# Designing a minibinder for a Saccharopolyspora thioesterase-like protein

The surface this binder covers is mostly β-strand, with a neighbouring loop, and mixes charged side chains with nonpolar patches. It belongs to a fluoroacetyl-CoA-specific thioesterase-like domain-containing protein from Saccharopolyspora.

Target sequence: MKPGLNAGTTHTVHRRIEQELTVPHILPGTLLERGETVLASGYLVALLESACWQVVHPHLEPHESAVGVDFVLTHCAPAWPRDLVEITVTCTRVSSETRDIEWHTSATNLRTRRVVGRMRHRLRIVESNRFQERTMRPRPSVRNSDPRQPES

Starting binder, 88 residues: MSEEEQREALERAAEEMDPVLESFGLSEEIREEIKRQARERFENSEDPEPDLLIILLAAVSKVLQQYDPGNPAFAAAIRQRIVEVLDQ

Modelled complex:
């Protein structure tokens, strides 16, 4: 990962809540379609993670990707369609050993002035071509393969 | 809305924002830099219909991070007031 992402790095973005981010739209074909027309918790997690990705992305090398490892969300208040939500993310830890990046994140509804949610989040930097190598090469990894194993 | 009409709408919104920024004591230099950054963000947007209020808020955040980075609560109060005035 390229240098420059450290604990204390912060980022603020804004998102207008569209109808498509509400509970009835999060999982079509389920009883959630009968839910309240408010920002779904699953989409709130995605919005908060997306803000973390915006910070991480410029630091990725060409073969690197970021994946979510865990999070804890507290969903505190609603956001309705057309509400403007302010998202702030702060990097709290960067580990070169585990390649983890930890975050504290929050979302505030600027119309209601209420905190919509807070999330602790952990991202991990991985090699982005690993799945493609296994899928494109159905050869078993047994030792009868005389050519050396693919790298990385 | 055409890109030209969007640009005109951004200028009008920036002019409505200017008294809000002034009421928080921001100098003319900083207010003009915020408007310049908003124009740059608009011109670089790949969204055919960008949210102009979000463009303005991003410009405020960027400029205040550069000129007053130790005061995030001040920047947040300004953004909140801009939304109250412009987003009805």
């Amino acid at each position: 990962m390229k240098p420059g992402l450290n604990a204390g790095t912060t980022h603020t973005v804004h998102r207008r809540i569209e109808q498509e981010l509400t509970v009835p739209h999060i999982l079509p074909g389920t009883l959630l379609e009968r839910g309240e027309t408010v920002l779904a918790s699953g989409y709130l997690v995605a919005l908060l993670e997306s803000a973390c990705w915006q910070v991480v992305h410029p630091h990725l090398e060409p073969h690197e990707s970021a994946v979510g490892v865990d999070f804890v969300l507290t969903h505190c208040a609603p956001a309705w369609p057309r509400d403007l939500v302010e998202i702030t993310v702060t990097c709290t830890r960067v580990s070169s050993e585990t390649r983890d990046i930890e975050w504290h994140t929050s979302a505030t509804n600027l119309r209601t002035r209420r905190v919509v949610g807070r999330m602790r989040h952990r991202l991990r930097i991985v090699e982005s071509n690993r799945f493609q190598e296994r899928t494109m090469r159905p050869r078993p990894s047994v030792r009868n393969s005389d050519p050396r194993q693919p790298e990385s | 809305m055409s890109e030209e009409e969007q640009r005109e709408a951004l200028e009008r919104a920036a002019e409505e924002m200017d008294p809000v920024l002034e009421s928080f004591g921001l100098s003319e230099e900083i207010r003009e830099e915020i408007k310049r950054q908003a124009r740059e963000r608009f011109e670089n947007s790949e969204d055919p219909e960008p949210d102009l209020l979000i463009i303005l808020l991003a410009a405020v955040s960027k400029v205040l991070q550069q000129y007053d980075p130790g005061n995030p609560a001040f920047a947040a109060a300004i953004r909140q007031r801009i939304v109250e005035v412009l987003d009805q």

The binder meets the target's His14, Arg15, Arg16, Leu84, Glu86, Leu110 and Arg113 through its third and fourth helices and adjoining loops. All structures and outcomes here are computed, not measured in the lab. Each variant is made from the reference, the best design so far, and compared with it.

## D87E

The binder's Asp87, in a loop, forms a salt bridge with the target's Arg16. The D87E variant is predicted to bind less strongly than the reference, and is dropped. Glutamate keeps the bridge, so contacts alone do not explain this; the longer chain may cost more to hold still.

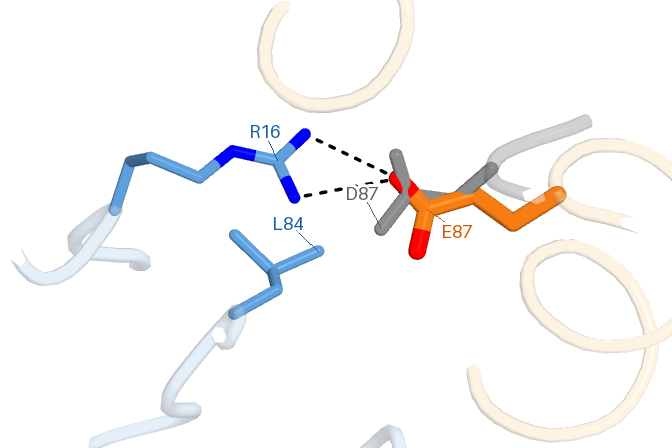
D87E near target Arg16 and Leu84, with the old side chain gray, the new one orange and target residues blue. Here and below, any dashes link polar atoms that lie close in one sampled model; the description keeps to bonds found in a majority of the models.

## I54L and Q80R

Ile54, on binder helix 3, rests against target His14, Arg15 and Leu84. Gln80, on helix 4, lies against target Leu110 and hydrogen-bonds to its backbone. According to the model, these changes sharply decrease binding, and both are discarded. No reliable pose emerges. Leucine's different branching or arginine's length and charge could be responsible.

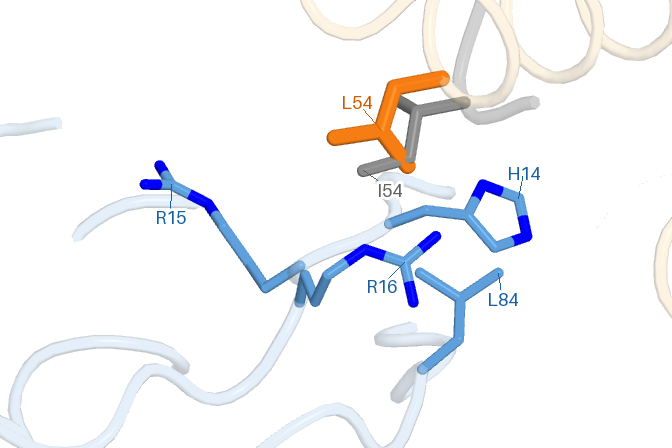
I54L beside target His14, Arg15, Arg16 and Leu84.

## R36A and E84D

Arg36, on binder helix 2, has no steady target contact, while Glu84, on helix 4, pairs with the target's Arg113. The changed binder is expected to bind more readily and becomes the reference. Asp84 keeps the salt bridge, and Ala36 makes no steady contact. A shorter acid may hold the bridge more firmly, but neither change is tested alone.

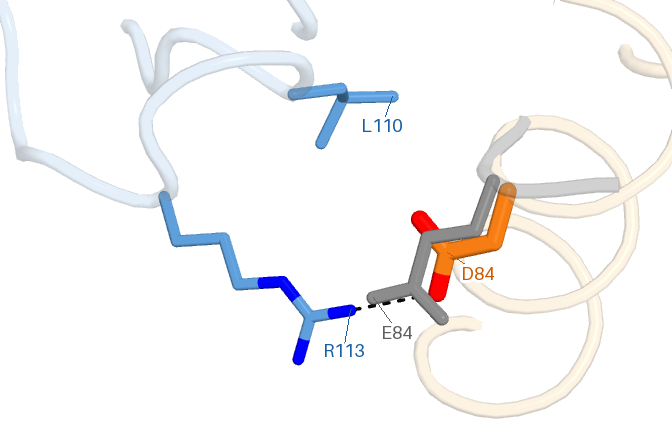
E84D beside target Leu110 and Arg113.

## D51Q and V83W

The binder's Asp51, in a loop, also pairs with target Arg16, and Val83, on helix 4, nestles against target Leu84 and Leu110. I'd call this pair a heavy loser for predicted binding, so the reference stays. The model cannot place the variant confidently. Glutamine removes a charge and tryptophan adds considerable bulk; either might disrupt the fit.

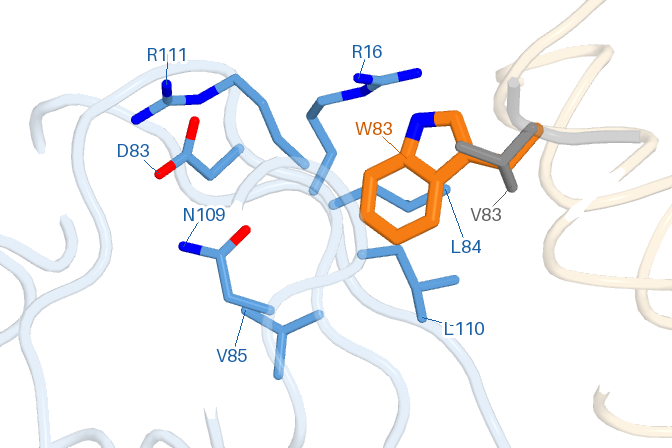
V83W, laid onto the earlier design's pose, among target Arg16, Leu84, Leu110 and neighbours.

## S61T

Ser61, on binder helix 3, just grazes the target's His14. The takeaway for S61T is that predicted binding improves, making this the new reference. Threonine brushes both Thr12 and His14 on the target, so its extra methyl group may fill a little space over the strand.

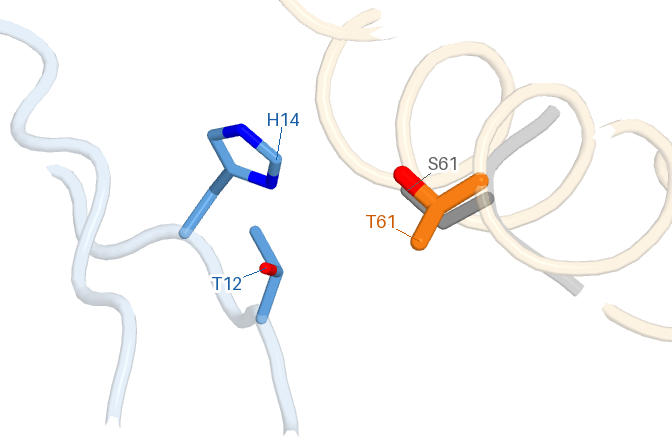
S61T beside target Thr12 and His14.

## V83I

The binder's Val83 sits against target Leu84 and Leu110. Changing it to isoleucine greatly lowers predicted affinity, and valine stays. The variant has no dependable pose. One extra carbon suffices, suggesting a tight space, which would also fit the result with tryptophan.

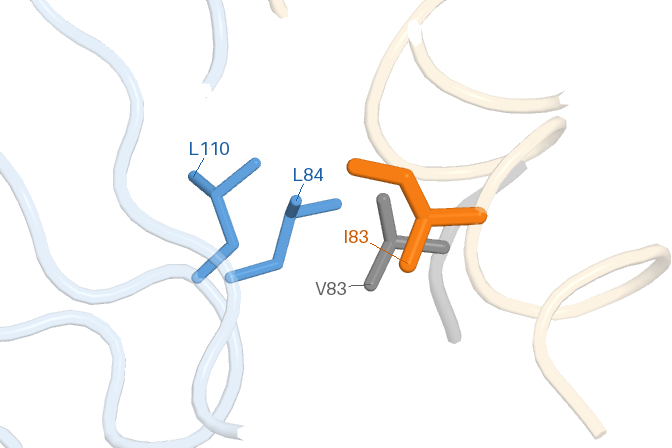
V83I beside target Leu84 and Leu110.

## Q66E

Gln66, on binder helix 3, makes no lasting target contact. The Q66E variant is predicted to bind about as strongly as the reference, which stands. Glutamate finds no partner either, so the charge probably matters little here.

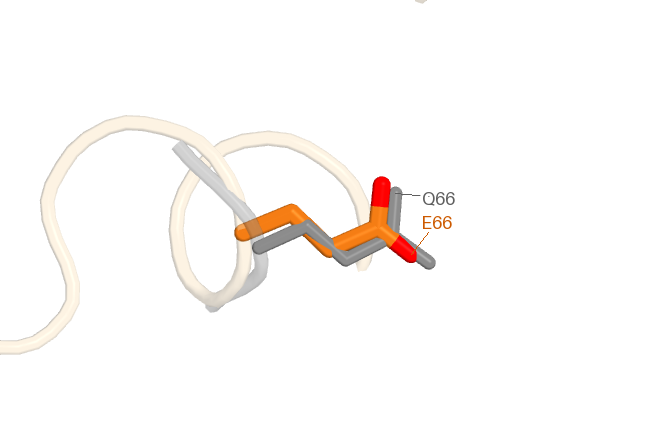
Q66E, with no target residue close enough to draw.

## L53I and Q65K

On binder helix 3, Leu53 leans on target Leu84, while Gln65 has no steady contact. According to the model, the pair increases binding, and both changes are carried forward. Lys65 hydrogen-bonds to the backbone of target Thr10. Ile53 only skims target Arg16 and Leu84, and binder Val83 loses its packing against Leu84. The new bond may outweigh the lighter packing, though the changes cannot be separated.

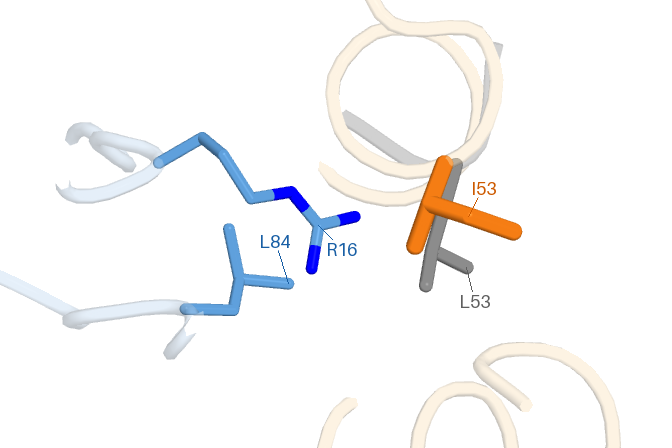
L53I beside target Arg16 and Leu84.

## D51I and R79A

The binder's Asp51 pairs with target Arg16, and its Arg79, on helix 4, with target Glu86. With both changed, the binder is expected to bind far less readily, and the variant is set aside. No convincing pose is found. Neither replacement can form a salt bridge, so two anchors probably go at once.

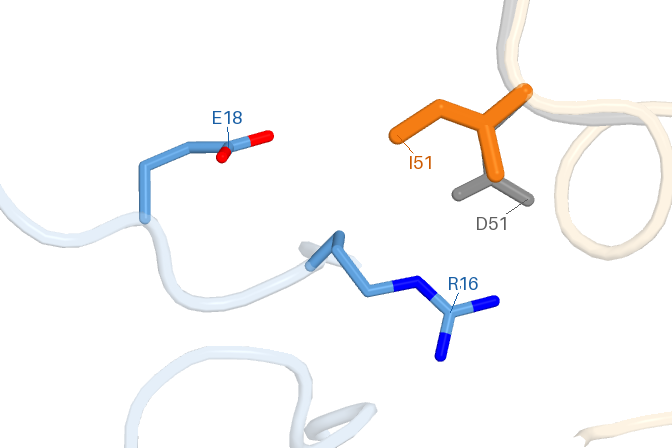
D51I, laid onto the earlier design's pose, near target Arg16 and Glu18.

## E33A and L86I

Neither Glu33, on binder helix 2, nor Leu86, on helix 4, touches the target steadily. I'd call the pair a loser for predicted binding, and it is not kept. The replacements make no steady contacts either, leaving the decline unexplained. An effect on the binder's own fold is possible.

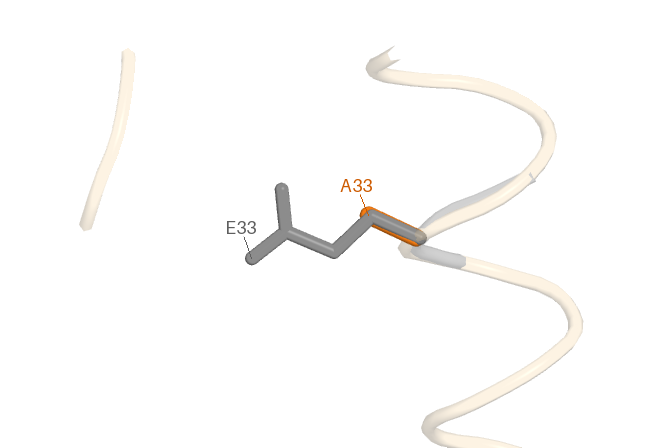
E33A, with the old binder laid onto the new pose and no target residue close enough to draw.

## E22V and L52I

Glu22, on binder helix 1, and Leu52, on helix 3, both lack regular target contacts. The takeaway is that predicted binding holds roughly steady, so the reference is unchanged. Neither new side chain engages the target, which probably explains the tolerance.

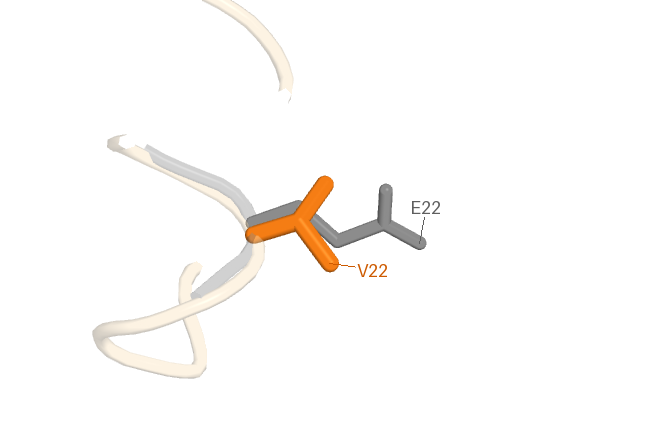
E22V, with no target residue close enough to draw.

## K65R and R79M

The binder's Lys65 bonds to the backbone of target Thr10, and Arg79 pairs with target Glu86. These changes steeply lower predicted affinity and are rejected. The binder adopts a different pose, with Met79 against target Ala7 and Gly8 and Arg65 without a steady partner. Losing the two polar links may let it shift.

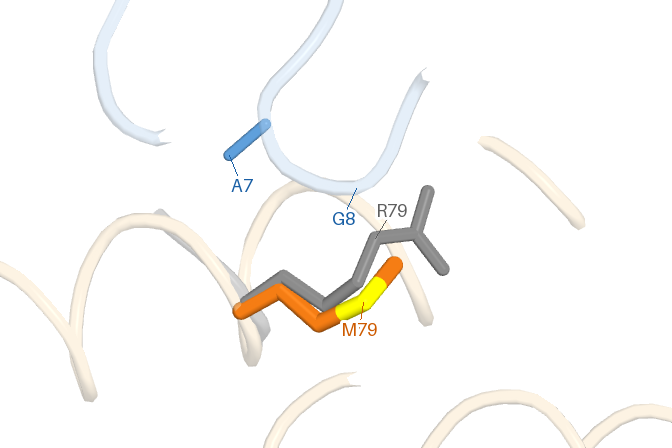
R79M near target Ala7 and Gly8, with the old binder laid onto the new pose.

## E43D

Glu43, on binder helix 2, has no consistent target contact. The E43D variant is predicted to bind about as well as the reference, which is retained. Aspartate preserves the charge and also has no partner, so chain length seems unimportant here.

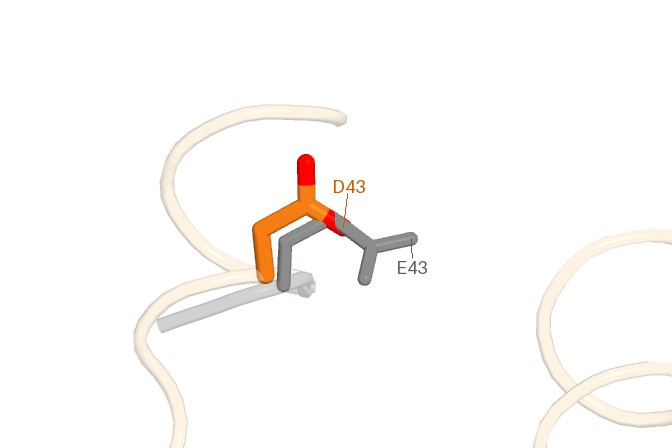
E43D, with no target residue close enough to draw.

## L57S and R79H

Leu57, on binder helix 3, covers the target's His14, while Arg79 bridges to its Glu86. According to the model, the pair decreases binding drastically, and neither change is kept. The pose becomes uncertain. Serine offers little nonpolar surface, and histidine is shorter than arginine and mostly uncharged, so either could contribute.

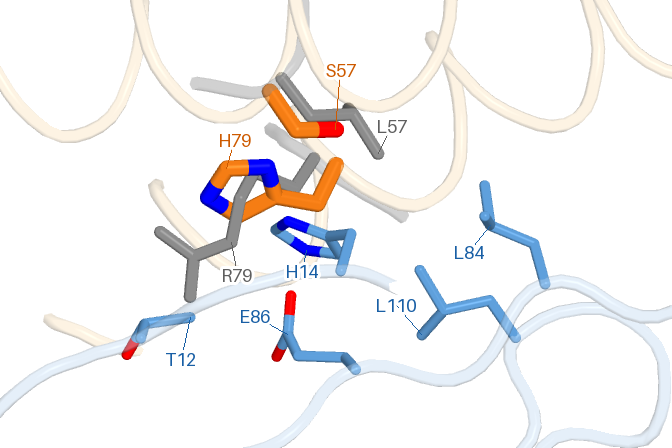
R79H and L57S, laid onto the earlier design's pose, near target Thr12, His14, Leu84, Glu86 and Leu110.

## D51N and T61S

The binder's Asp51 pairs with target Arg16, and Thr61 lightly touches target Thr12 and His14. This variant is expected to bind much less readily and is abandoned. It has no trustworthy pose. Restoring serine undoes an earlier gain, but designs with Ser61 did dock, so suspicion falls on asparagine, which has aspartate's shape without its charge.

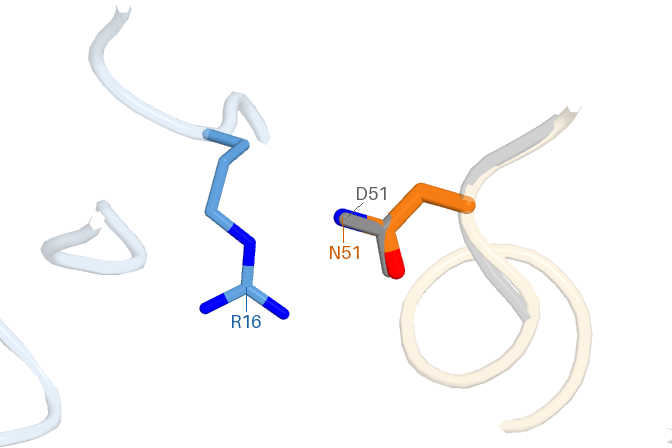
D51N, laid onto the earlier design's pose, near target Arg16.

## L64S

Leu64, on binder helix 3, makes no persistent target contact. I'd call L64S about neutral for predicted binding, and the reference remains. Serine makes none either, so the interface appears not to need leucine here.

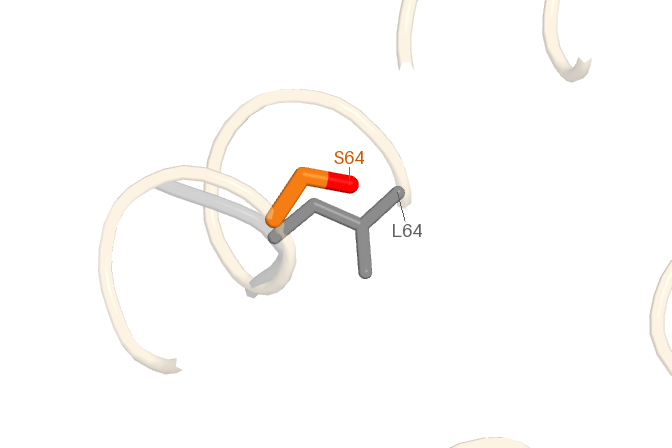
L64S, with no target residue close enough to draw.

## D51Q and K65S

The binder's Asp51 bridges to target Arg16, and Lys65 reaches the backbone of target Thr10. The takeaway is that predicted binding deteriorates badly, so both changes are dropped. Gln51 lies against Arg16 and hydrogen-bonds to it, but the salt bridge is gone, and Ser65 has no steady contact. Binder Ile53 gains packing on target Leu84, while Ile54 loses it on target Arg15. The two weakened polar links probably explain the decline.

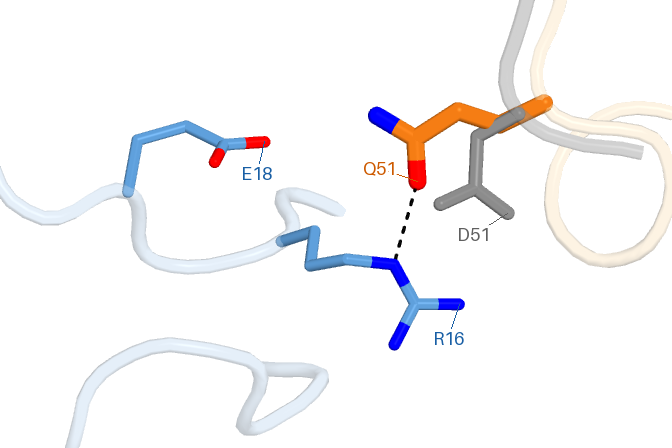
D51Q beside target Arg16 and Glu18.

## The final design

The best design carries R36A, L53I, S61T, Q65K and E84D. It is predicted to bind far better than the starting binder, with a confidently modelled interface.

Final sequence: MSEEEQREALERAAEEMDPVLESFGLSEEIREEIKAQARERFENSEDPEPDLIIILLAAVTKVLKQYDPGNPAFAAAIRQRIVDVLDQ

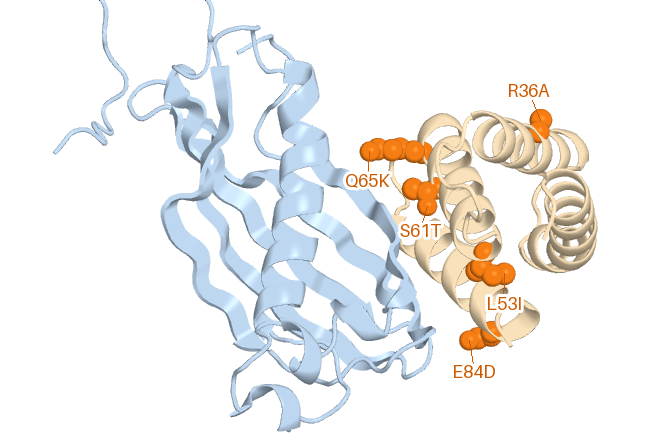
The final complex, with the target pale blue, the binder pale orange and side chains that differ from the start as orange spheres.

## What this target wants from a binder

The predictions favor complementary charges: binder Asp51 and Asp87 for target Arg16, Arg79 for target Glu86, and Asp84 for target Arg113. Every variant that replaces Asp51 or Arg79 fares far worse, although each carries a second change.

They also favor close-fitting aliphatic side chains: binder Ile54 against target His14, Arg15 and Leu84, Leu57 on His14, and Val83 on Leu110. Binder Thr61 adds a light touch on the strand, while Lys65 and Gln80 hydrogen-bond to the target backbone at Thr10 and Leu110, respectively.

The predictions argue against neutralizing the salt bridges, enlarging binder Val83 or lengthening Asp87. Binder positions 22, 43, 52, 64 and 66 tolerate the changes tried, but E33A with L86I shows that lacking a target contact does not guarantee freedom to change.